The binder covered a largely helical surface of arsenate reductase from Alphaproteobacteria, where a patch of small and nonpolar side chains lay among polar and charged ones, next to a short loop and the C-terminal tail. The binder was a nanobody of 123 residues, modified in rounds that each began from the best sequence so far, the working design. All structures and effects on binding described here came from computation rather than experiment.

Target sequence: MQNTDVIIYHNPRCATSRNVVGLVRAMGYEPHIIEYLKTPPTPEMLLWLANRANVSIREFLRTKEPAYKKQGLDDETLPDDVIASKMHDYPELINRPIVVCPKGVQLCRPAEKVTNLLILPEE

Starting nanobody sequence: QVQLQESGGGLVQPGGSLRLSCAASGFTISNYWTNWVRQAPGEGREWVSSINPGGDSTYYADSVKGRFTIARDNVKNTLYLLMDSLKSDDTAVYYCARVDPGRDGGPATSYSWGQGTQVTVSS

Predicted structure:
């Protein structure tokens, strides 16, 4: 295998997240797995991920979680650093899987979005 | 030992259809992610399609989505690629492939490949 520069923020109980891990391996990569529910990314890392993906941090929120409303995240005026702090404290708010590779960062929902980030490894 | 044998290629006109088969031996196809990959003359390998072990999730490259269907027959231990609406850009040698997992948590090894089957789309 030529390349291990793939990081996946993963939830093993999520079918989409499992499928992205499987598809990344099927494409010839061994990803570094971060189980974000056990090891929540820092607020700084969450902000970096969103910036690298060229999206609002709100694109990474799971708005169906009870914590979304309970923590006031439906207030659209909240600054990004407050949102990131809440996501760190309540990591169930983090949507998944988020894939990081040299080409970029992307929330891979649906799973096939990851194929746009990766090419087959060279021989 | 793992062996993969592709068949069903041939010469077709644009808009035509083919069904490729990949007979697997030495492993149970439903325990692994399995793939179709193609290589056009003078080009690198291009991932085409994958199916997960459960058979309930299938994935396609954008270039073939809506035209190609991956399927398998677990009793015959055989992977299929159903190709419709073929275009000259689909001309390639088609391989079925399985990624060999790394030992003891190491990086994934290489693909296990078949010999390939030639598909030529020409008017």
């Amino acid at each position: 295998m030529q390349n291990t520069d793939v990081i996946i923020y993963h939830n093993p109980r999520c079918a989409t997240s499992r499928n992205v891990v499987g598809l990344v391996r099927a494409m010839g990569y061994e990803p570094h797995i971060i189980e974000y529910l056990k090891t929540p990314p820092t607020p700084e890392m969450l902000l970096w991920l969103a910036n690298r993906a060229n999206v609002s941090i709100r694109e990474f929120l799971r708005t169906k979680e009870p914590a979304y409303k309970k923590q006031g995240l439906d207030d659209e005026t909240l600054p990004d650093d407050v949102i990131a702090s809440k996501m760190h404290d309540y990591p169930e708010l983090i949507n998944r899987p988020i894939v990081v590779c040299p080409k970029g960062v992307q929330l891979c929902r649906p799973a096939e979005k990851v194929t746009n980030l990766l090419i087959l490894p060279e021989e | 030992q793992v062996q993969l044998q592709e068949s069903g290629g041939g010469l077709v006109q644009p808009g035509g259809s083919l069904r490729l088969s990949c007979a697997a031996s030495g492993f149970t196809i439903s325990n692994y992610w399995t793939n179709w990959v193609r290589q056009a003359p003078g080009e690198g390998r291009e991932w085409v399609s994958s199916i997960n072990p459960g058979g309930d999730s299938t994935y396609y490259a954008d270039s073939v989505k809506g035209r190609f269907t991956i399927a398998r027959d677990n009793v015959k231990n055989t992977l299929y690629l159903l190709m419709d609406s073929l275009k000259s850009d689909d001309t390639a040698v088609y391989y079925c492939a399985r990624v060999d997992p790394g030992r003891d948590g190491g990086p994934a090894t290489s693909y296990s490949w078949g010999q390939g089957t030639q598909v030529t789309v020409s008017s």

Residues were numbered sequentially along each chain, not by an antibody scheme. At the start, binder W33 in CDR1 rested against target N19, G22 and L23. Y59 in CDR2 hydrogen-bonded to target N19 and also touched L23, A111 and E112. In CDR3, V99 met target R25 and A26, while Y111 met A26 and M27. The framework took part as well: W47 lay against target L23, M27, T115 and L120, and R45 and K65 formed salt bridges with target E123 and E112, respectively.

Round 1 introduced N35F+N52T, which was expected to reduce affinity greatly. Binder N35 in CDR1 had only grazed target A26, and N52 in CDR2 had grazed target N19. After the replacements, the nanobody could not be placed reliably on the target. A phenyl ring may have been too bulky so near the helix, although its effect could not be separated from that of the threonine.

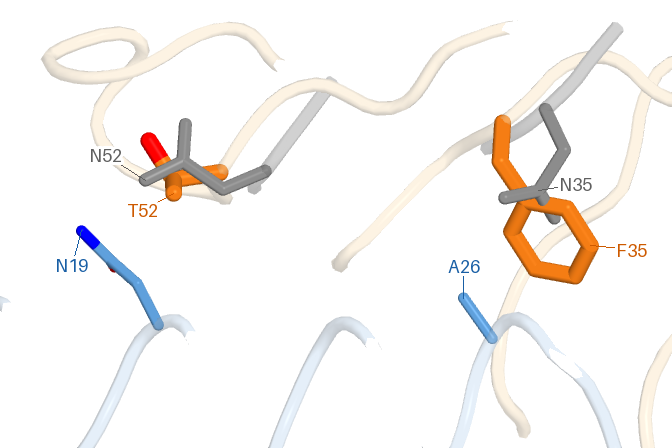
Binder replacements N35F+N52T near target N19 and A26, with old side chains in gray, new ones in orange and target residues in blue. Throughout, dashed lines are the polar contacts of just the one model drawn; only those that persist from model to model count as bonds in the text.

In round 2, the CDR3 replacements R103K+T109R+Y111R left predicted affinity essentially unchanged. Positions 103 and 109 made no lasting contact before or after. Binder R111 gave up the tyrosine's packing and its hydrogen bond to the backbone of target A26. As the nanobody shifted, its N35 bonded to that backbone and A108 met target R25, but W33 and W47 lost some packing. Gains and losses may have cancelled, and the starting sequence remained the working design.

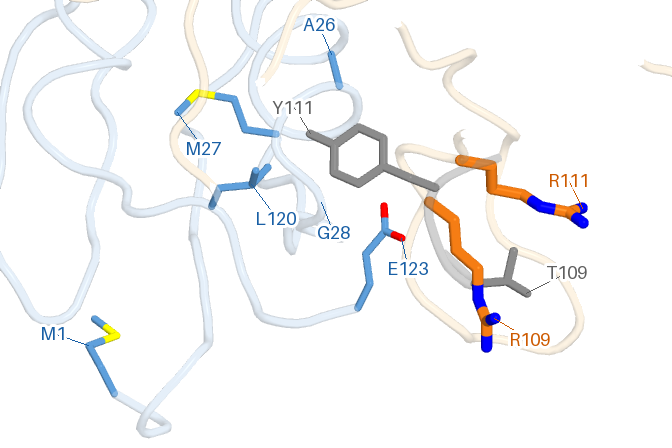
Binder T109R+Y111R with target residues including A26, M27, G28 and L120.

Round 3 tried N35F+G106N, and a large reduction in affinity was expected. The original binder residues had lightly touched target A26 and E30, respectively, and the variant had no dependable binding geometry. The recurrence of N35F strengthened the suspicion of crowding at position 35, though losing a flexible CDR3 glycine could also have mattered.

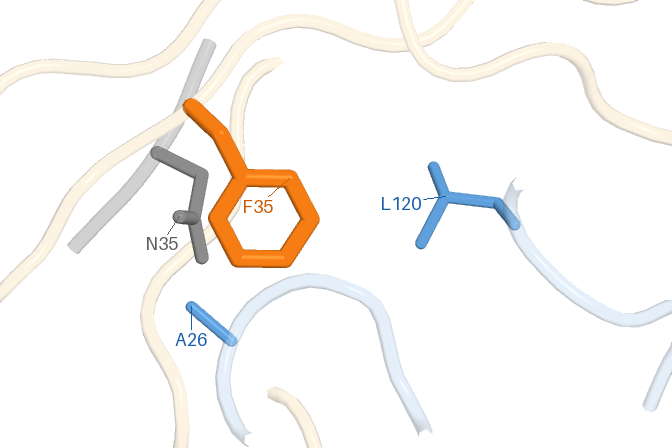
Binder N35F with target A26 and L120.

The pair in round 4, P107V+Y111R, was expected to enhance affinity and was carried forward. Binder P107 had brushed target E30, and Y111 had bonded to the backbone of target A26, yet neither new residue held a contact. Instead, binder N35 gained a hydrogen bond to the A26 backbone, and N52 gained one to target N19. The N35 bond had also accompanied Y111R in round 2, suggesting that removing the tyrosine let this small amide approach the helix. Since that round brought no net gain, Y111R alone could not be credited.

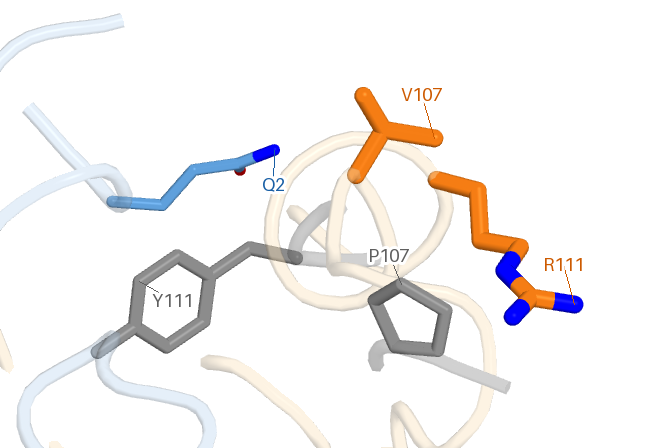
Binder P107V+Y111R and target Q2, with the old binder superimposed on the new pose.

Round 5 made two CDR1 replacements, W33M+N35L, which were expected to reduce affinity. The nanobody adopted a different pose, in which M33 touched target N19, L23 and E112 but no longer G22. Glycine leaves a flat spot on a helix, probably better covered by an indole ring than by a narrow methionine. Binder L35, lacking a polar side chain, lost the bond to target A26. Neither replacement was kept.

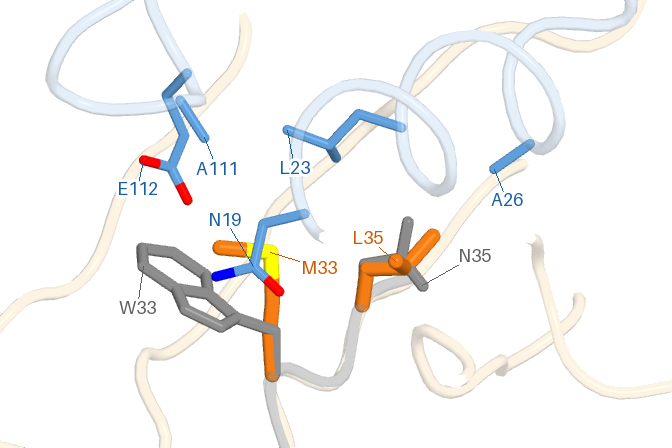
Binder W33M+N35L near target N19, L23, A26 and E112, with the old binder overlaid on the new pose.

With W33Q+N52L+G106S in round 6, predicted affinity fell sharply. No credible complex emerged, so only the old contacts offered clues. The set removed both the ring that covered target N19, G22 and L23 and the amide that bonded to N19, plausibly undermining two holds on one helix. Binder G106 had made no stable contact.

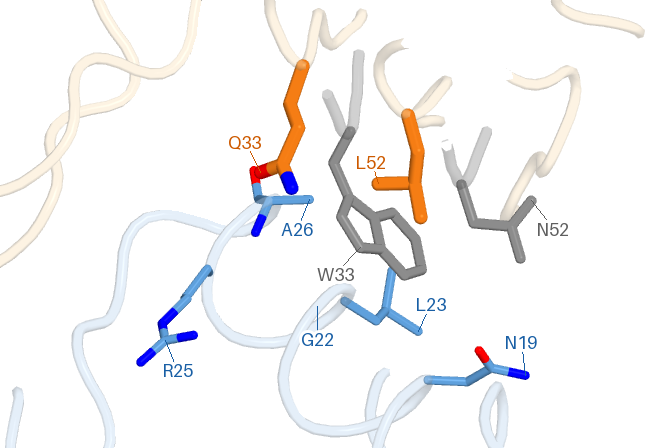
Binder W33Q+N52L with target N19, G22 and L23.

Round 7 brought R103K+D104S+V107R, a combination expected to enhance affinity, and it entered the working design. Binder positions 103 and 104 still had no regular partner, R107 just reached target G28 and E30, and the bond from binder N52 to target N19 disappeared. These contacts did not explain the gain well. Removing an acid and adding an arginine made CDR3 more positive, which may have suited the acidic target residues E30 and E123.

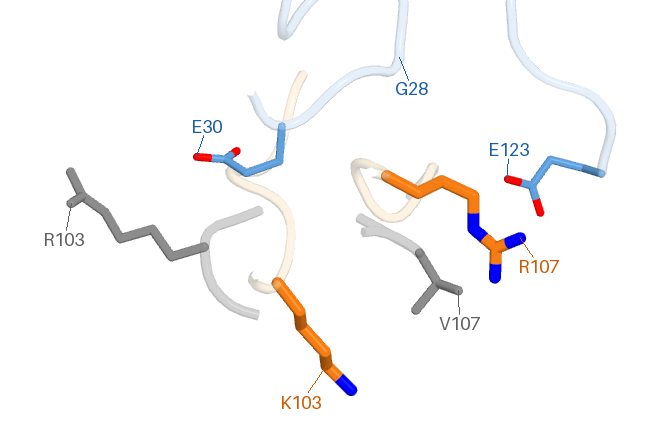
Binder R103K+V107R with target G28, E30 and E123, the old binder overlaid on the new pose.

R107P+A108S, tested in round 8, was expected to reduce affinity and was set aside. Binder R107 had skimmed target G28 and E30, and A108 had skimmed R25, G28, Y29 and E30. Neither successor maintained those contacts. The lost charge, a more constrained backbone or a hydroxyl added to the small alanine could each have loosened the fit against this target loop.

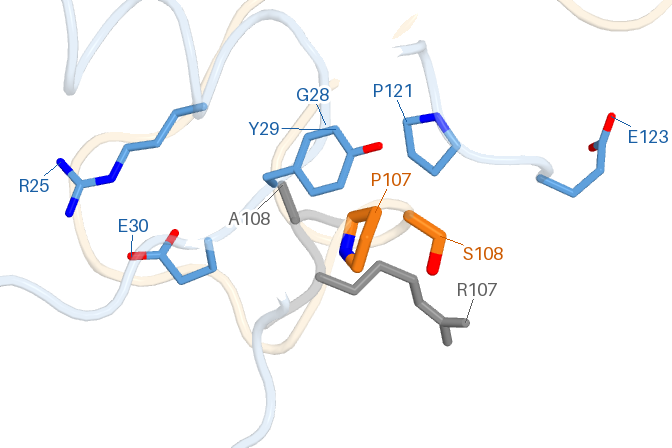
Binder R107P+A108S with target R25, G28, Y29 and E30.

Round 9 altered the same positions with R107Y+A108P, and affinity was expected to stay about level. Binder Y107 made no persistent contact, and P108 retained only a light touch on target G28. The working design was retained, but the result suggested that a positive charge at 107 was not indispensable, and that charge alone was unlikely to explain round 8.

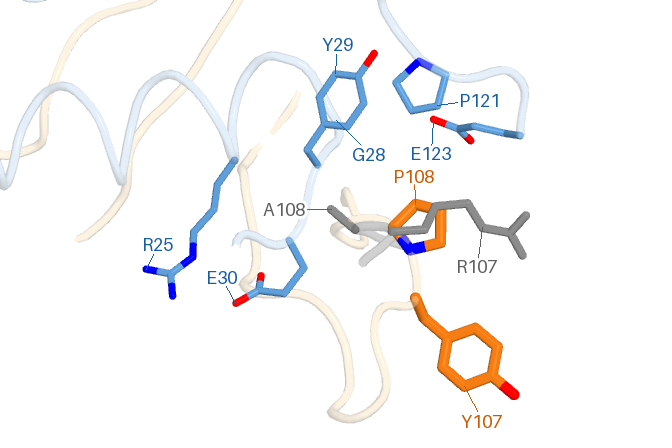
Binder R107Y+A108P with target R25, G28, Y29 and E30.

In round 10, N35W+K103R was expected to reduce affinity severely. Binder N35 had both touched target A26 and bonded to its backbone, whereas the variant could not be positioned with confidence. Position 103 had no steady partner and had carried arginine in earlier working designs, so the large tryptophan was the likelier cause.

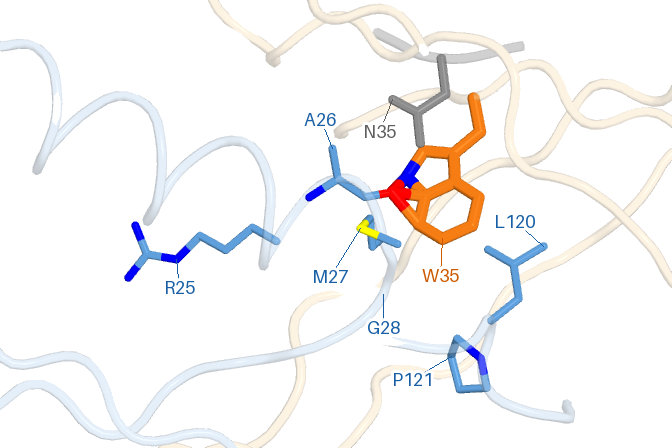
Binder N35W with target R25, A26, M27 and L120.

Round 11 combined I29F with two reversions, R107P+R111Y, and predicted affinity declined. The restored binder Y111 bonded to the backbone of target M27 and lay against G28, L120 and P121. Binder W33 and W113 also gained contacts. On the other side, P107 lost the arginine's light contacts and binder S57 lost a bond to target N19, while position 29 stayed off the interface. Added contacts thus did not guarantee a better design, and the set was dropped.

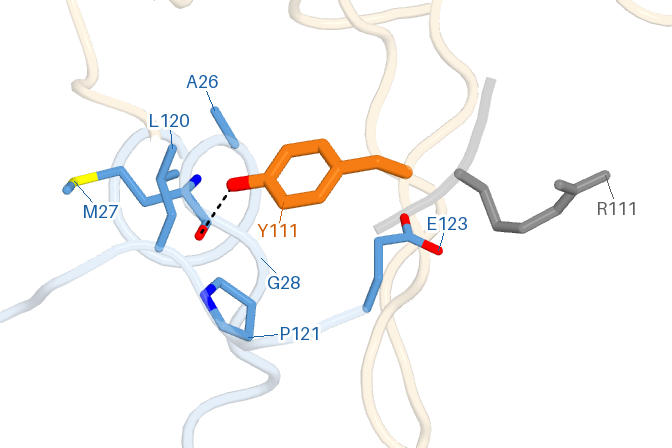
Binder R111Y near target M27, G28, L120 and P121, with the old binder overlaid on the new pose.

For S50M+G102Y+K103N in round 12, the expected reduction in affinity was large. Binder S50 had sat just within reach of target L23 and A26, and the backbone of G102 had bonded to target E30, while K103 had no fixed partner. The variant yielded no trustworthy pose. Methionine may have crowded the helix, or tyrosine may have disturbed a loop shape that depended on glycine.

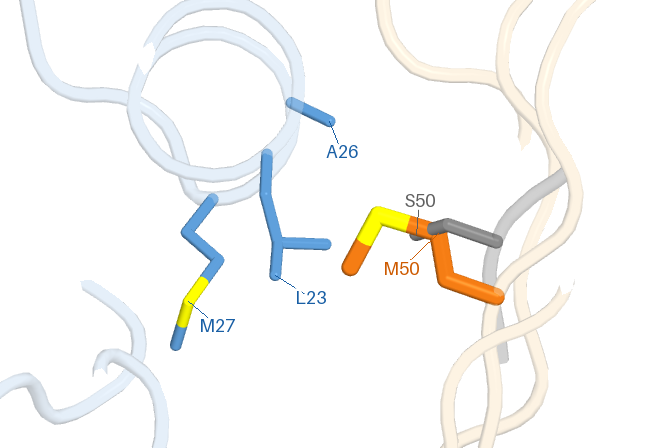
Binder S50M with target L23, A26 and M27.

Round 13 tested Y59T+R107K, which was expected to reduce affinity. Binder T59 still touched target L23 and E112 but lost the tyrosine's contact with A111 and its bond to N19. Other bonds were exchanged: binder N52 took over from S57 at target N19, and the backbone of K107 took over from G102 at target E30. The shorter reach of threonine seemed the simplest explanation, though it was not tested alone. The working design stood.

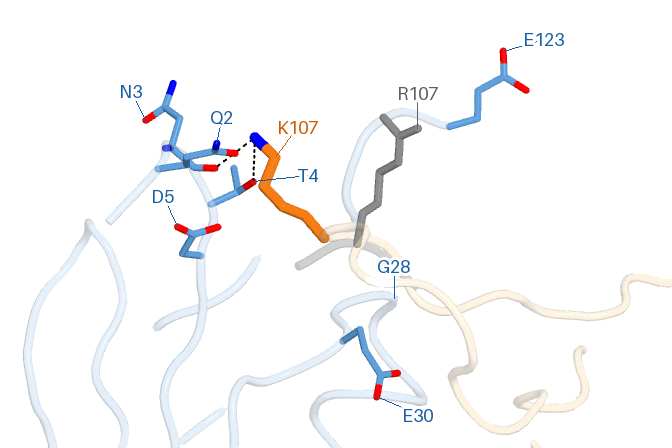
Binder R107K with target residues including D5, G28 and E30.

The replacements of round 14, W33Q+N35F, lowered expected affinity and were discarded. Binder Q33 touched only target G22, and F35 lay against A26 without the hydrogen bond. Binder T109 gained bonds to target Y29 and E30, but W47 parted from target M27 and G102 from E30. Here phenylalanine at 35 did allow a defined pose, perhaps because the smaller residue at 33 or the altered CDR3 left room.

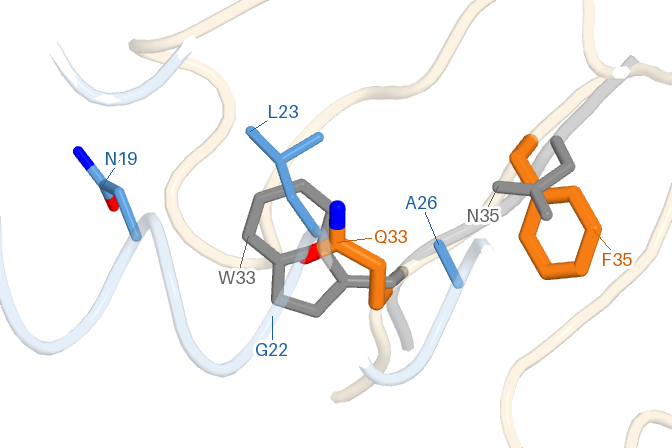
Binder W33Q+N35F with target N19, G22, L23 and A26.

In round 15, T28N+S110A was expected to enhance affinity, and both replacements joined the working design. Neither binder position, in CDR1 and CDR3 respectively, engaged the target consistently before or after. The contacts therefore gave no explanation, although an indirect effect on loop shape was possible.

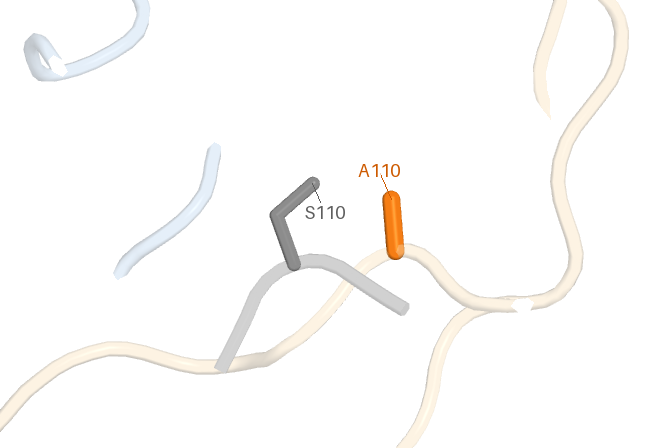
Binder S110A, with no target residue close enough to be drawn.

Round 16 applied I29F+A110S, and reduced affinity was expected. Neither position had a stable target contact in either form, but the salt bridge between binder R45 and target E123 was lost. The result fitted a preference for alanine at 110, yet it equally fitted a cost of I29F, which had also been present in round 11.

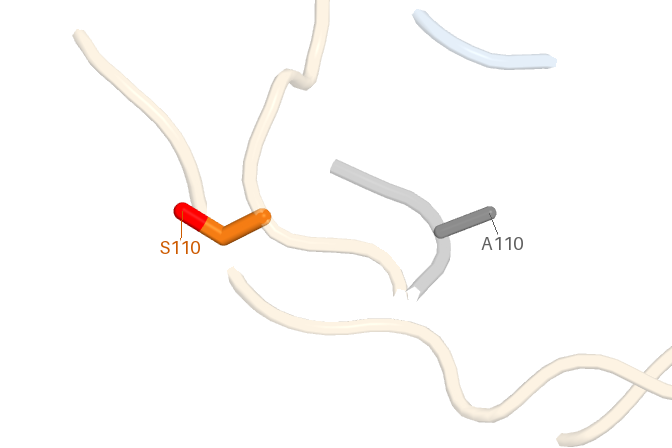
Binder A110S, with the old binder overlaid on the new pose and no target residue near enough to show.

The best design overall came from round 15. It differed from the start by T28N+R103K+D104S+P107R+S110A+Y111R, which together were expected to enhance affinity greatly, and its interface was modelled with moderate confidence.

Final nanobody sequence: QVQLQESGGGLVQPGGSLRLSCAASGFNISNYWTNWVRQAPGEGREWVSSINPGGDSTYYADSVKGRFTIARDNVKNTLYLLMDSLKSDDTAVYYCARVDPGKSGGRATARSWGQGTQVTVSS

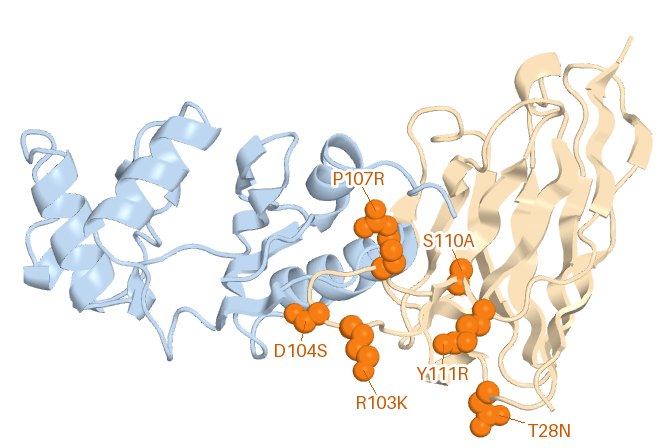
The whole final complex, with the target in pale blue, the binder in pale orange and side chains that differ from the start as orange spheres.

Against this target, the predictions favored aromatic side chains at binder positions 33, 47 and 59. W33 covered target N19, G22 and L23, W47 covered M27, T115 and L120, and Y59 covered L23, A111 and E112. Small polar residues complemented them: binder N35 bonded to the backbone of target A26, while N52 and S57 joined Y59 in bonding to target N19. Binder R45 supplied a positive partner for target E123.

In CDR3, the predictions favored a more positive loop rich in small residues. In the final model, binder V99 and P101 lay against target R25, glycines 102, 105 and 106 bonded through their backbones to E30, and A108 fitted against G28 and Y29. That model also paired binder S104 with target H32 and R107 with target D5, contacts not seen when those residues were introduced. R111, N28 and A110 accompanied gains without holding the target directly. The combinations to avoid were those that put a bulky nonpolar residue at binder position 35, shrank W33 or Y59, enlarged S50 and G102 together, introduced F29 or returned proline to position 107.